The target is FliW, a flagellar assembly factor from Paenibacillus. The site combines hydrophobic side chains from strands and loops with charged and polar residues, most of them in loops.

Target sequence: MMQIQSQAYGLLEVEEEQIYSFEPGILGLTEIKQYALFPMKDTPFYVLHALQDQVSFILLPSHEVVENYSFRIPEDIISLMEISSPEDVGVMLIVNIQEENLYVNLMAPVLLAPHSRKGCQYVIKDQEFPIRHPLQVKEGK

Starting design, a helical minibinder of 67 residues: SLSLFEKFQKLLEEEDNIFVIVYEVAVTAKKNKEDGEKLIEMAKNYYKEKGDERKLKIFEKILKVVQ

In silico complex, binder last:
Amino acid sequence: MMQIQSQAYGLLEVEEEQIYSFEPGILGLTEIKQYALFPMKDTPFYVLHALQDQVSFILLPSHEVVENYSFRIPEDIISLMEISSPEDVGVMLIVNIQEENLYVNLMAPVLLAPHSRKGCQYVIKDQEFPIRHPLQVKEGK
Amino acid sequence: SLSLFEKFQKLLEEEDNIFVIVYEVAVTAKKNKEDGEKLIEMAKNYYKEKGDERKLKIFEKILKVVQ
Repeated sequence: MMQIQSQAYGLLEVEEEQIYSFEPGILGLTEIKQYALFPMKDTPFYVLHALQDQVSFILLPSHEVVENYSFRIPEDIISLMEISSPEDVGVMLIVNIQEENLYVNLMAPVLLAPHSRKGCQYVIKDQEFPIRHPLQVKEGK
Repeated sequence: SLSLFEKFQKLLEEEDNIFVIVYEVAVTAKKNKEDGEKLIEMAKNYYKEKGDERKLKIFEKILKVVQ
């Protein structure tokens, strides 16, 4: 059991299975190599928090947002993350707030491989996906 | 020591990251659903009182996602 002292979230207790090695790192933060993944209980959101920095991201599984979101993972990423089948990878979307709206980045998903405990941010270049896709909110519920 | 609600009020006053507020609501609701509902109402009232329409709208949108 290790702990993260998060300025934002307080003391976070980390199980070994929650730690992901990022190679390559998240865009713009390539020097940060290790993150812990925390569910926000009773929500579809996750916190991806650096182990040795105060950087964090809010992630949302892609199936919570979009139905027909698919893309090919390049062979070098498949090998790096030790993915053996599509079921071995979680496809997560970074959530951003801009003005009064929530957006997800469909162009550059965060891939998580629980078996190898590896992650990366993959920039999709062979399909046109938006960087700011509006997060649809359910009416009246 | 401060009560749950007094601590949450201070968090609302000090914390600019709305997902931190959502995190505290979620942790509280897991332990006690009624307390979680009270924190939601406190946050909405706080943003209304401050006239922070941007945070109120974002908070309400996040709540709809978590239904």

Every structure and outcome here comes from a prediction model, not from an experiment. Replacements are always in the binder, and each mutant is built on the running best, initially the starting design.

## Mutant 1

N17->V, K61->S and V66->Y have a predicted binding outlook that is strongly negative. Beforehand, binder N17 grazes target Y9, K61 hydrogen-bonds to target N101 and the E100 backbone, and V66 rests on target T43 and F45. The mutant cannot be placed reliably, so we can only infer that serine falls short of those hydrogen bonds or that tyrosine crowds the loop.

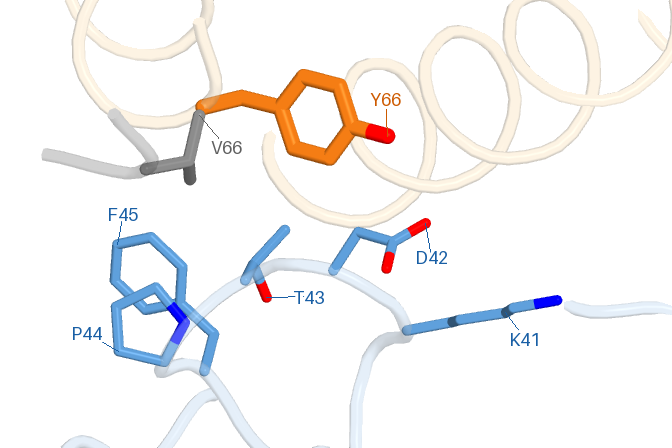
V66->Y beside target T43 and F45, with the old side chain gray, the new one orange and target residues blue. The close-ups each come from a single predicted structure, whose polar contacts are dashed; the description keeps to bonds found in a majority of the models.

## Mutant 2

I18->L, A26->D and I62->F versus the running best: much weaker predicted binding. The original I18 and A26 only brush the target, whereas I62 sits against target F45 and L102. A rigid ring may fit poorly there, but with no trustworthy pose, the other replacements remain suspects too.

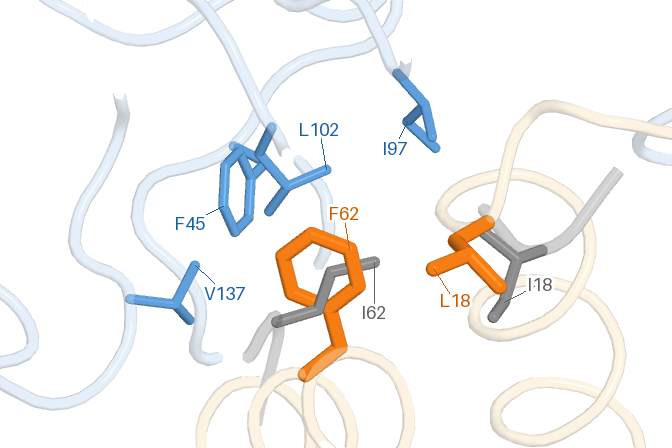
I62->F and I18->L with target F45, I97, L102 and V137.

## Mutant 3

Per the model, R54->Y, K57->Q and I62->N probably impair recognition of the target severely. Binder R54 donates a hydrogen bond to the target's E99 backbone, and K57 forms a salt bridge with target E100. The new contacts are uncertain, but two costs are plausible: lost positive charge beside an acidic loop, and a polar amide facing hydrophobic side chains.

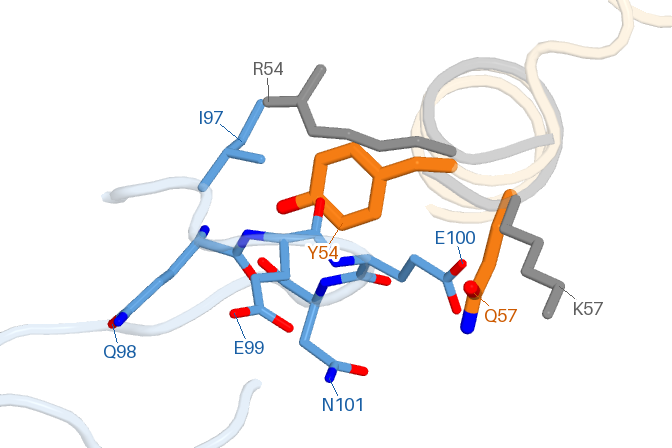
R54->Y and K57->Q laid onto the earlier pose, near target E99 and E100.

## Mutant 4

Scoring F19->S, I58->F and V66->L suggests far poorer predicted binding. Binder F19 nestles among target M40, F45, I58, V95, I97 and L102, while the binder's own I58 meets target I97, E100, N101 and L102. Serine would leave much of the ring's space empty, and the two larger side chains might add crowding. No dependable structure emerges to separate these effects.

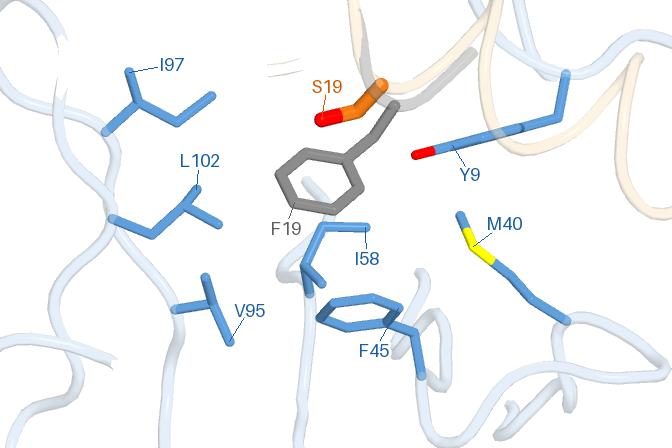
F19->S laid onto the earlier pose, among target M40, F45, I58 and I97.

## Mutant 5

For I58->K and K64->Y, the computed binding outlook is very unfavorable. Lysine at 58 would bring a charge against target I97 and L102, and shielding a charge from water is costly. Tyrosine could also disturb the contact of binder K64 with target V137. Both are inferences, since the model finds no convincing placement.

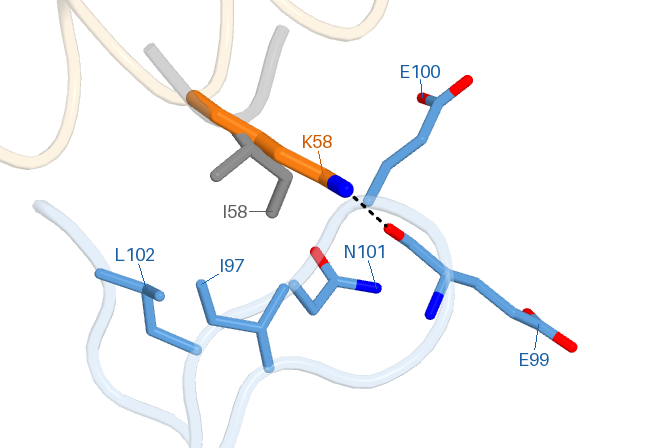
I58->K beside target I97, E100 and L102.

## Mutant 6

K50->N, K57->R and V66->A versus the running best: much stronger predicted binding. Binder position 50 has no stable target contact before or after. R57 preserves the salt bridge to target E100, and A66 still touches target T43 while giving up F45. Arginine may pair better with the carboxylate, or alanine may ease the fit against the loop, but the contacts do not clearly explain so large a gain. All three replacements carry forward.

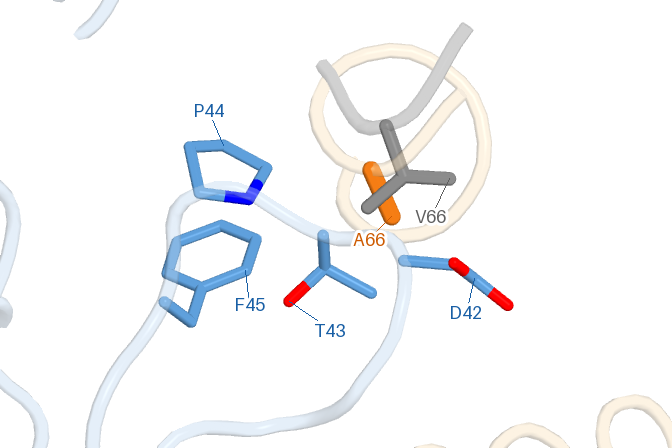
V66->A beside target T43 and F45.

## Mutant 7

Per the model, K38->R, E53->L and K61->R probably do great harm to recognition. Binder positions 38 and 53 make no lasting target contact in either form. R61 keeps lysine's hydrogen bonds and adds packing against target N101 and V137. The contacts therefore leave the loss unexplained, though an effect on the binder's own helices is possible.

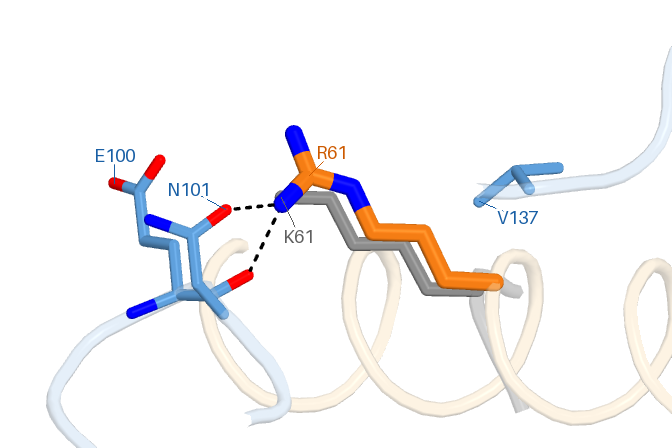
K61->R with target E100, N101 and V137.

## Mutant 8

Scoring A26->Q and I58->N points to much poorer modelled binding. In the running best, A26 skims target K41 and I58 lies against target I97 and E100. Asparagine would offer less nonpolar surface and needs hydrogen-bond partners. That seems the likelier problem, although the complex is unresolved and glutamine may contribute.

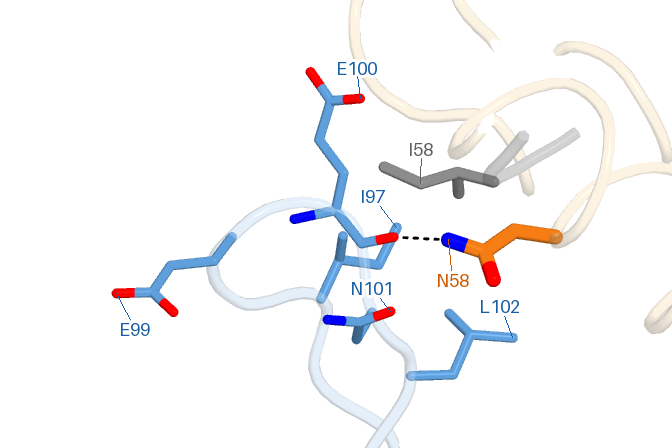
I58->N near target I97 and E100.

## Mutant 9

R54->D, I62->R and A66->P give a sharply negative predicted binding outlook. No reliable pose results, and each replacement carries a risk. Aspartate would face acidic target E99 and E100, arginine would put a charge against target F45 and L102, and proline could distort the helix end beside target T43.

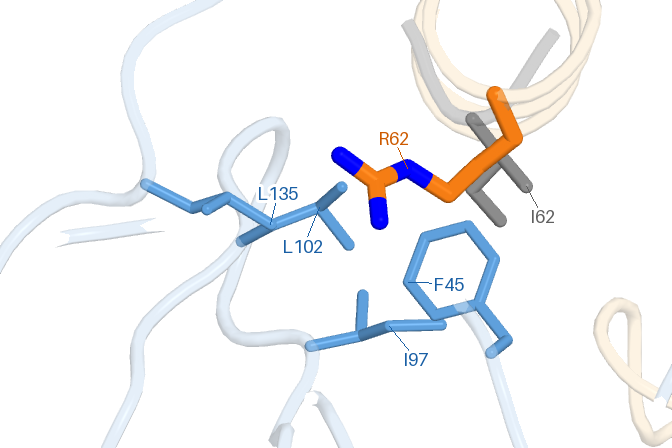
I62->R laid onto the earlier pose, near target F45 and L102.

## Mutant 10

Y23->E and K61->R versus the running best: far stronger computed binding. Binder Y23 leans on target Y9 and M40, whereas E23 keeps the M40 contact and hydrogen-bonds to the target's K41 backbone. R61 retains the hydrogen bonds to target E100 and N101 and also packs against N101.

Contacts shift elsewhere too. Binder N17 gains a hydrogen bond to target Y9, and A26 and V27 meet target D42 and K41, respectively. Meanwhile F19 loses target V95 and L102, and V20 loses target A8.

Since K61->R also appears in the unsuccessful mutant 7, it is tempting to credit glutamate's backbone bond, but neither replacement is tested alone. Both carry forward.

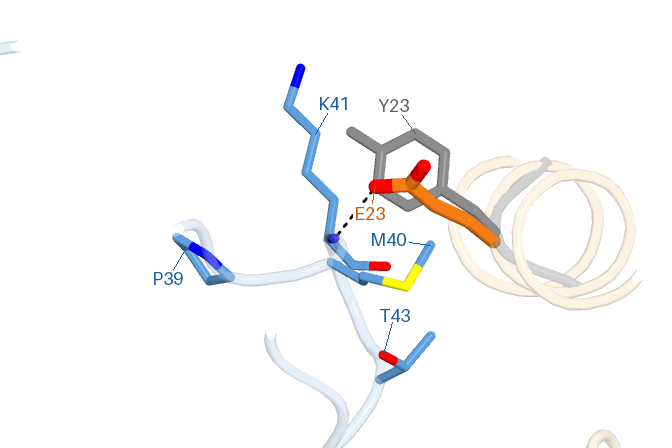
Y23->E near target M40 and K41, with the old binder laid onto the new pose.

## Mutant 11

Per the model, E15->Q, A26->I and I58->L probably leave recognition about the same. Binder position 15 still only grazes target A8, I26 adds target T43 to its D42 contact, and L58 keeps target I97 and E100. Binder N17 switches its hydrogen bond from target Y9 to the A8 backbone, and V65 loses target L60. Leucine appears to be an adequate substitute, being similar in size and hydrophobicity. The running best is unchanged.

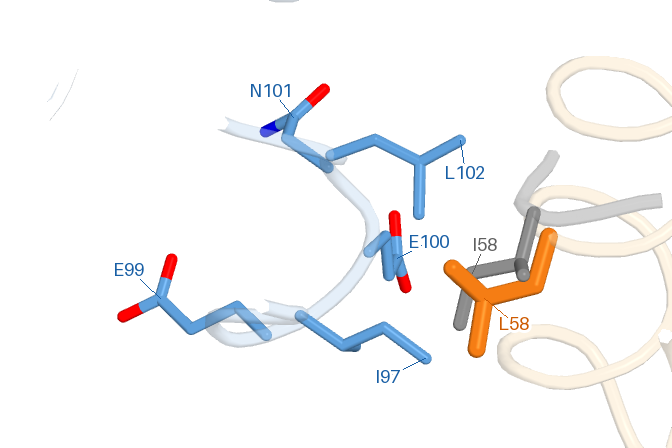
I58->L beside target I97 and E100.

## Mutant 12

Scoring F19->I, K30->Q and K64->T suggests a large drop in expected binding. Beforehand, F19 contacts target M40, F45, I58 and I97, K30 meets target D42, and K64 meets target V137. The mutant's placement is uncertain. Isoleucine may be unable to cover the ring's broad footprint, though losing either lysine could matter too.

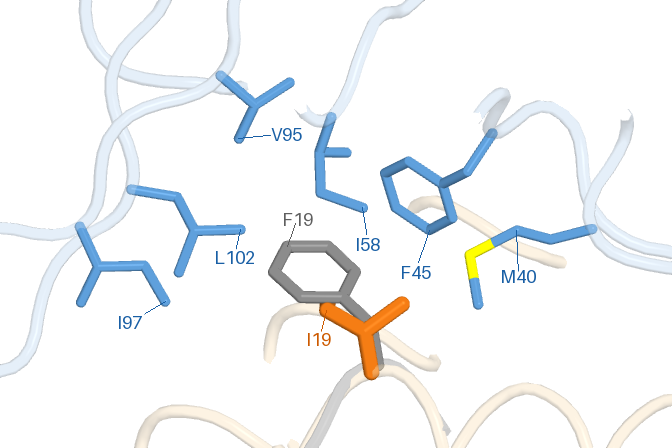
F19->I laid onto the earlier pose, among target M40, F45, I58 and I97.

## Mutant 13

With E23->H and I58->N, the modelled binding outlook is much worse. Histidine may not reproduce glutamate's bond to the target's K41 backbone, and asparagine would again place a polar group by target I97. As in mutant 8, no credible pose appears, which adds suspicion to I58->N without isolating it.

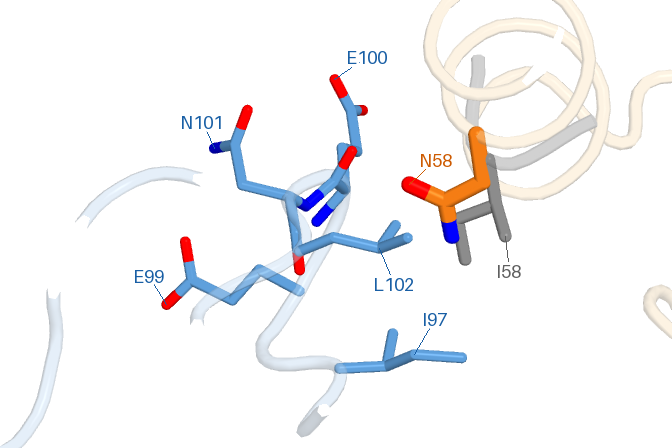
I58->N laid onto the earlier pose, near target I97 and E100.

## Mutant 14

N17->Y, R54->M and R61->N versus the running best: far weaker predicted binding. All three original residues make hydrogen bonds: N17 to target Y9, R54 to the target's E99 backbone, and R61 to target N101 and the E100 backbone. Methionine's side chain cannot donate such a bond and asparagine may be too short, although the new geometry is unknown.

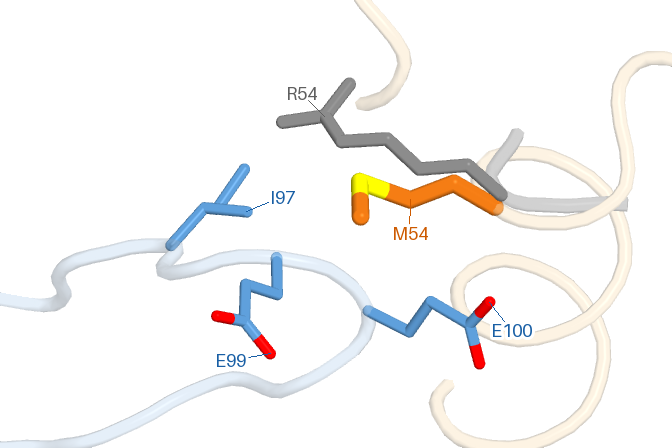
R54->M laid onto the earlier pose, near target I97, E99 and E100.

## Mutant 15

Per the model, N17->I and R61->L probably weaken recognition greatly. Binder I17 packs against target A8 and Y9, and L61 against target L102, but the hydrogen bonds from both positions are gone. Binder E23 and I58 also gain packing, with target K41 and N101 respectively. The added contact apparently cannot make up for the lost polar bonds.

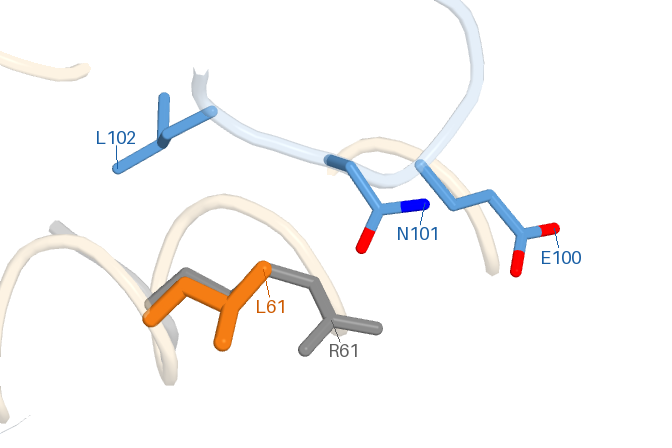
R61->L with target E100, N101 and L102.

## Mutant 16

Scoring K30->I and K64->R suggests much poorer computed binding. Isoleucine removes a positive charge beside target D42, while arginine keeps its position's charge but presents a broader tip near target V137. Lost attraction to the aspartate would also fit mutant 12, but without a reliable pose the cause stays open.

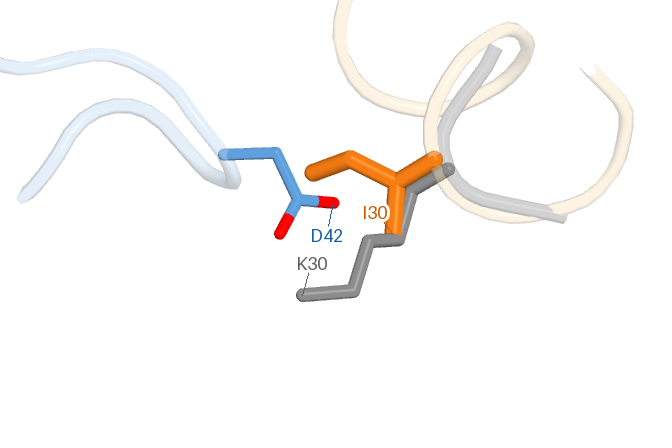
K30->I laid onto the earlier pose, beside target D42.

## What the target wants

The overall best is mutant 10, predicted to bind far better than the start. It carries Y23->E, K50->N, K57->R, K61->R and V66->A.

Final sequence: SLSLFEKFQKLLEEEDNIFVIVEEVAVTAKKNKEDGEKLIEMAKNYYKENGDERKLRIFERILKVAQ

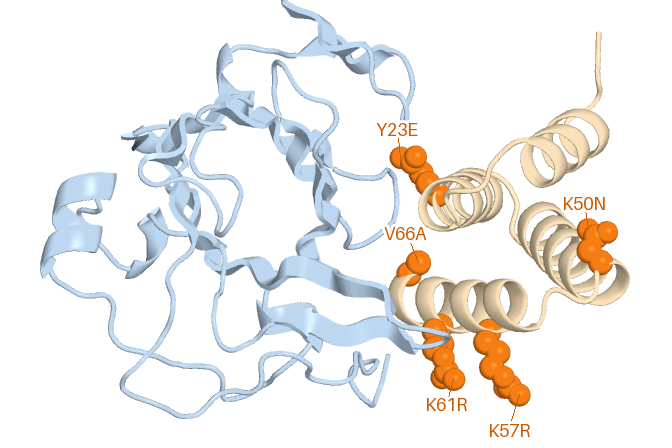
The final complex, with the target pale blue, the binder pale orange and side chains that differ from the start as orange spheres.

Because every mutant combines replacements, preferences at single positions are inferences. The predictions favor a hydrophobic center: binder F19 against target M40, F45, I58 and I97, isoleucine or leucine at binder 58, and I62 against target F45 and L102. Binder V20 and V65 extend this surface but are never varied.

Around that center, they favor polar side chains that reach specific partners. Binder N17 bonds to target Y9, E23 bonds to the target's K41 backbone, and K30 lies by target D42. Long, positive side chains at binder 54, 57 and 61 engage target E99 through N101. Near the binder's end, the favored design keeps K64 against target V137 and has a small alanine at 66.

The predictions argue against polar or charged residues at binder 19, 58 and 62, losing the ring at 19 or adding one at 58 or 62, bulk or proline at 66, and trading the surrounding hydrogen bonds for hydrophobic contact.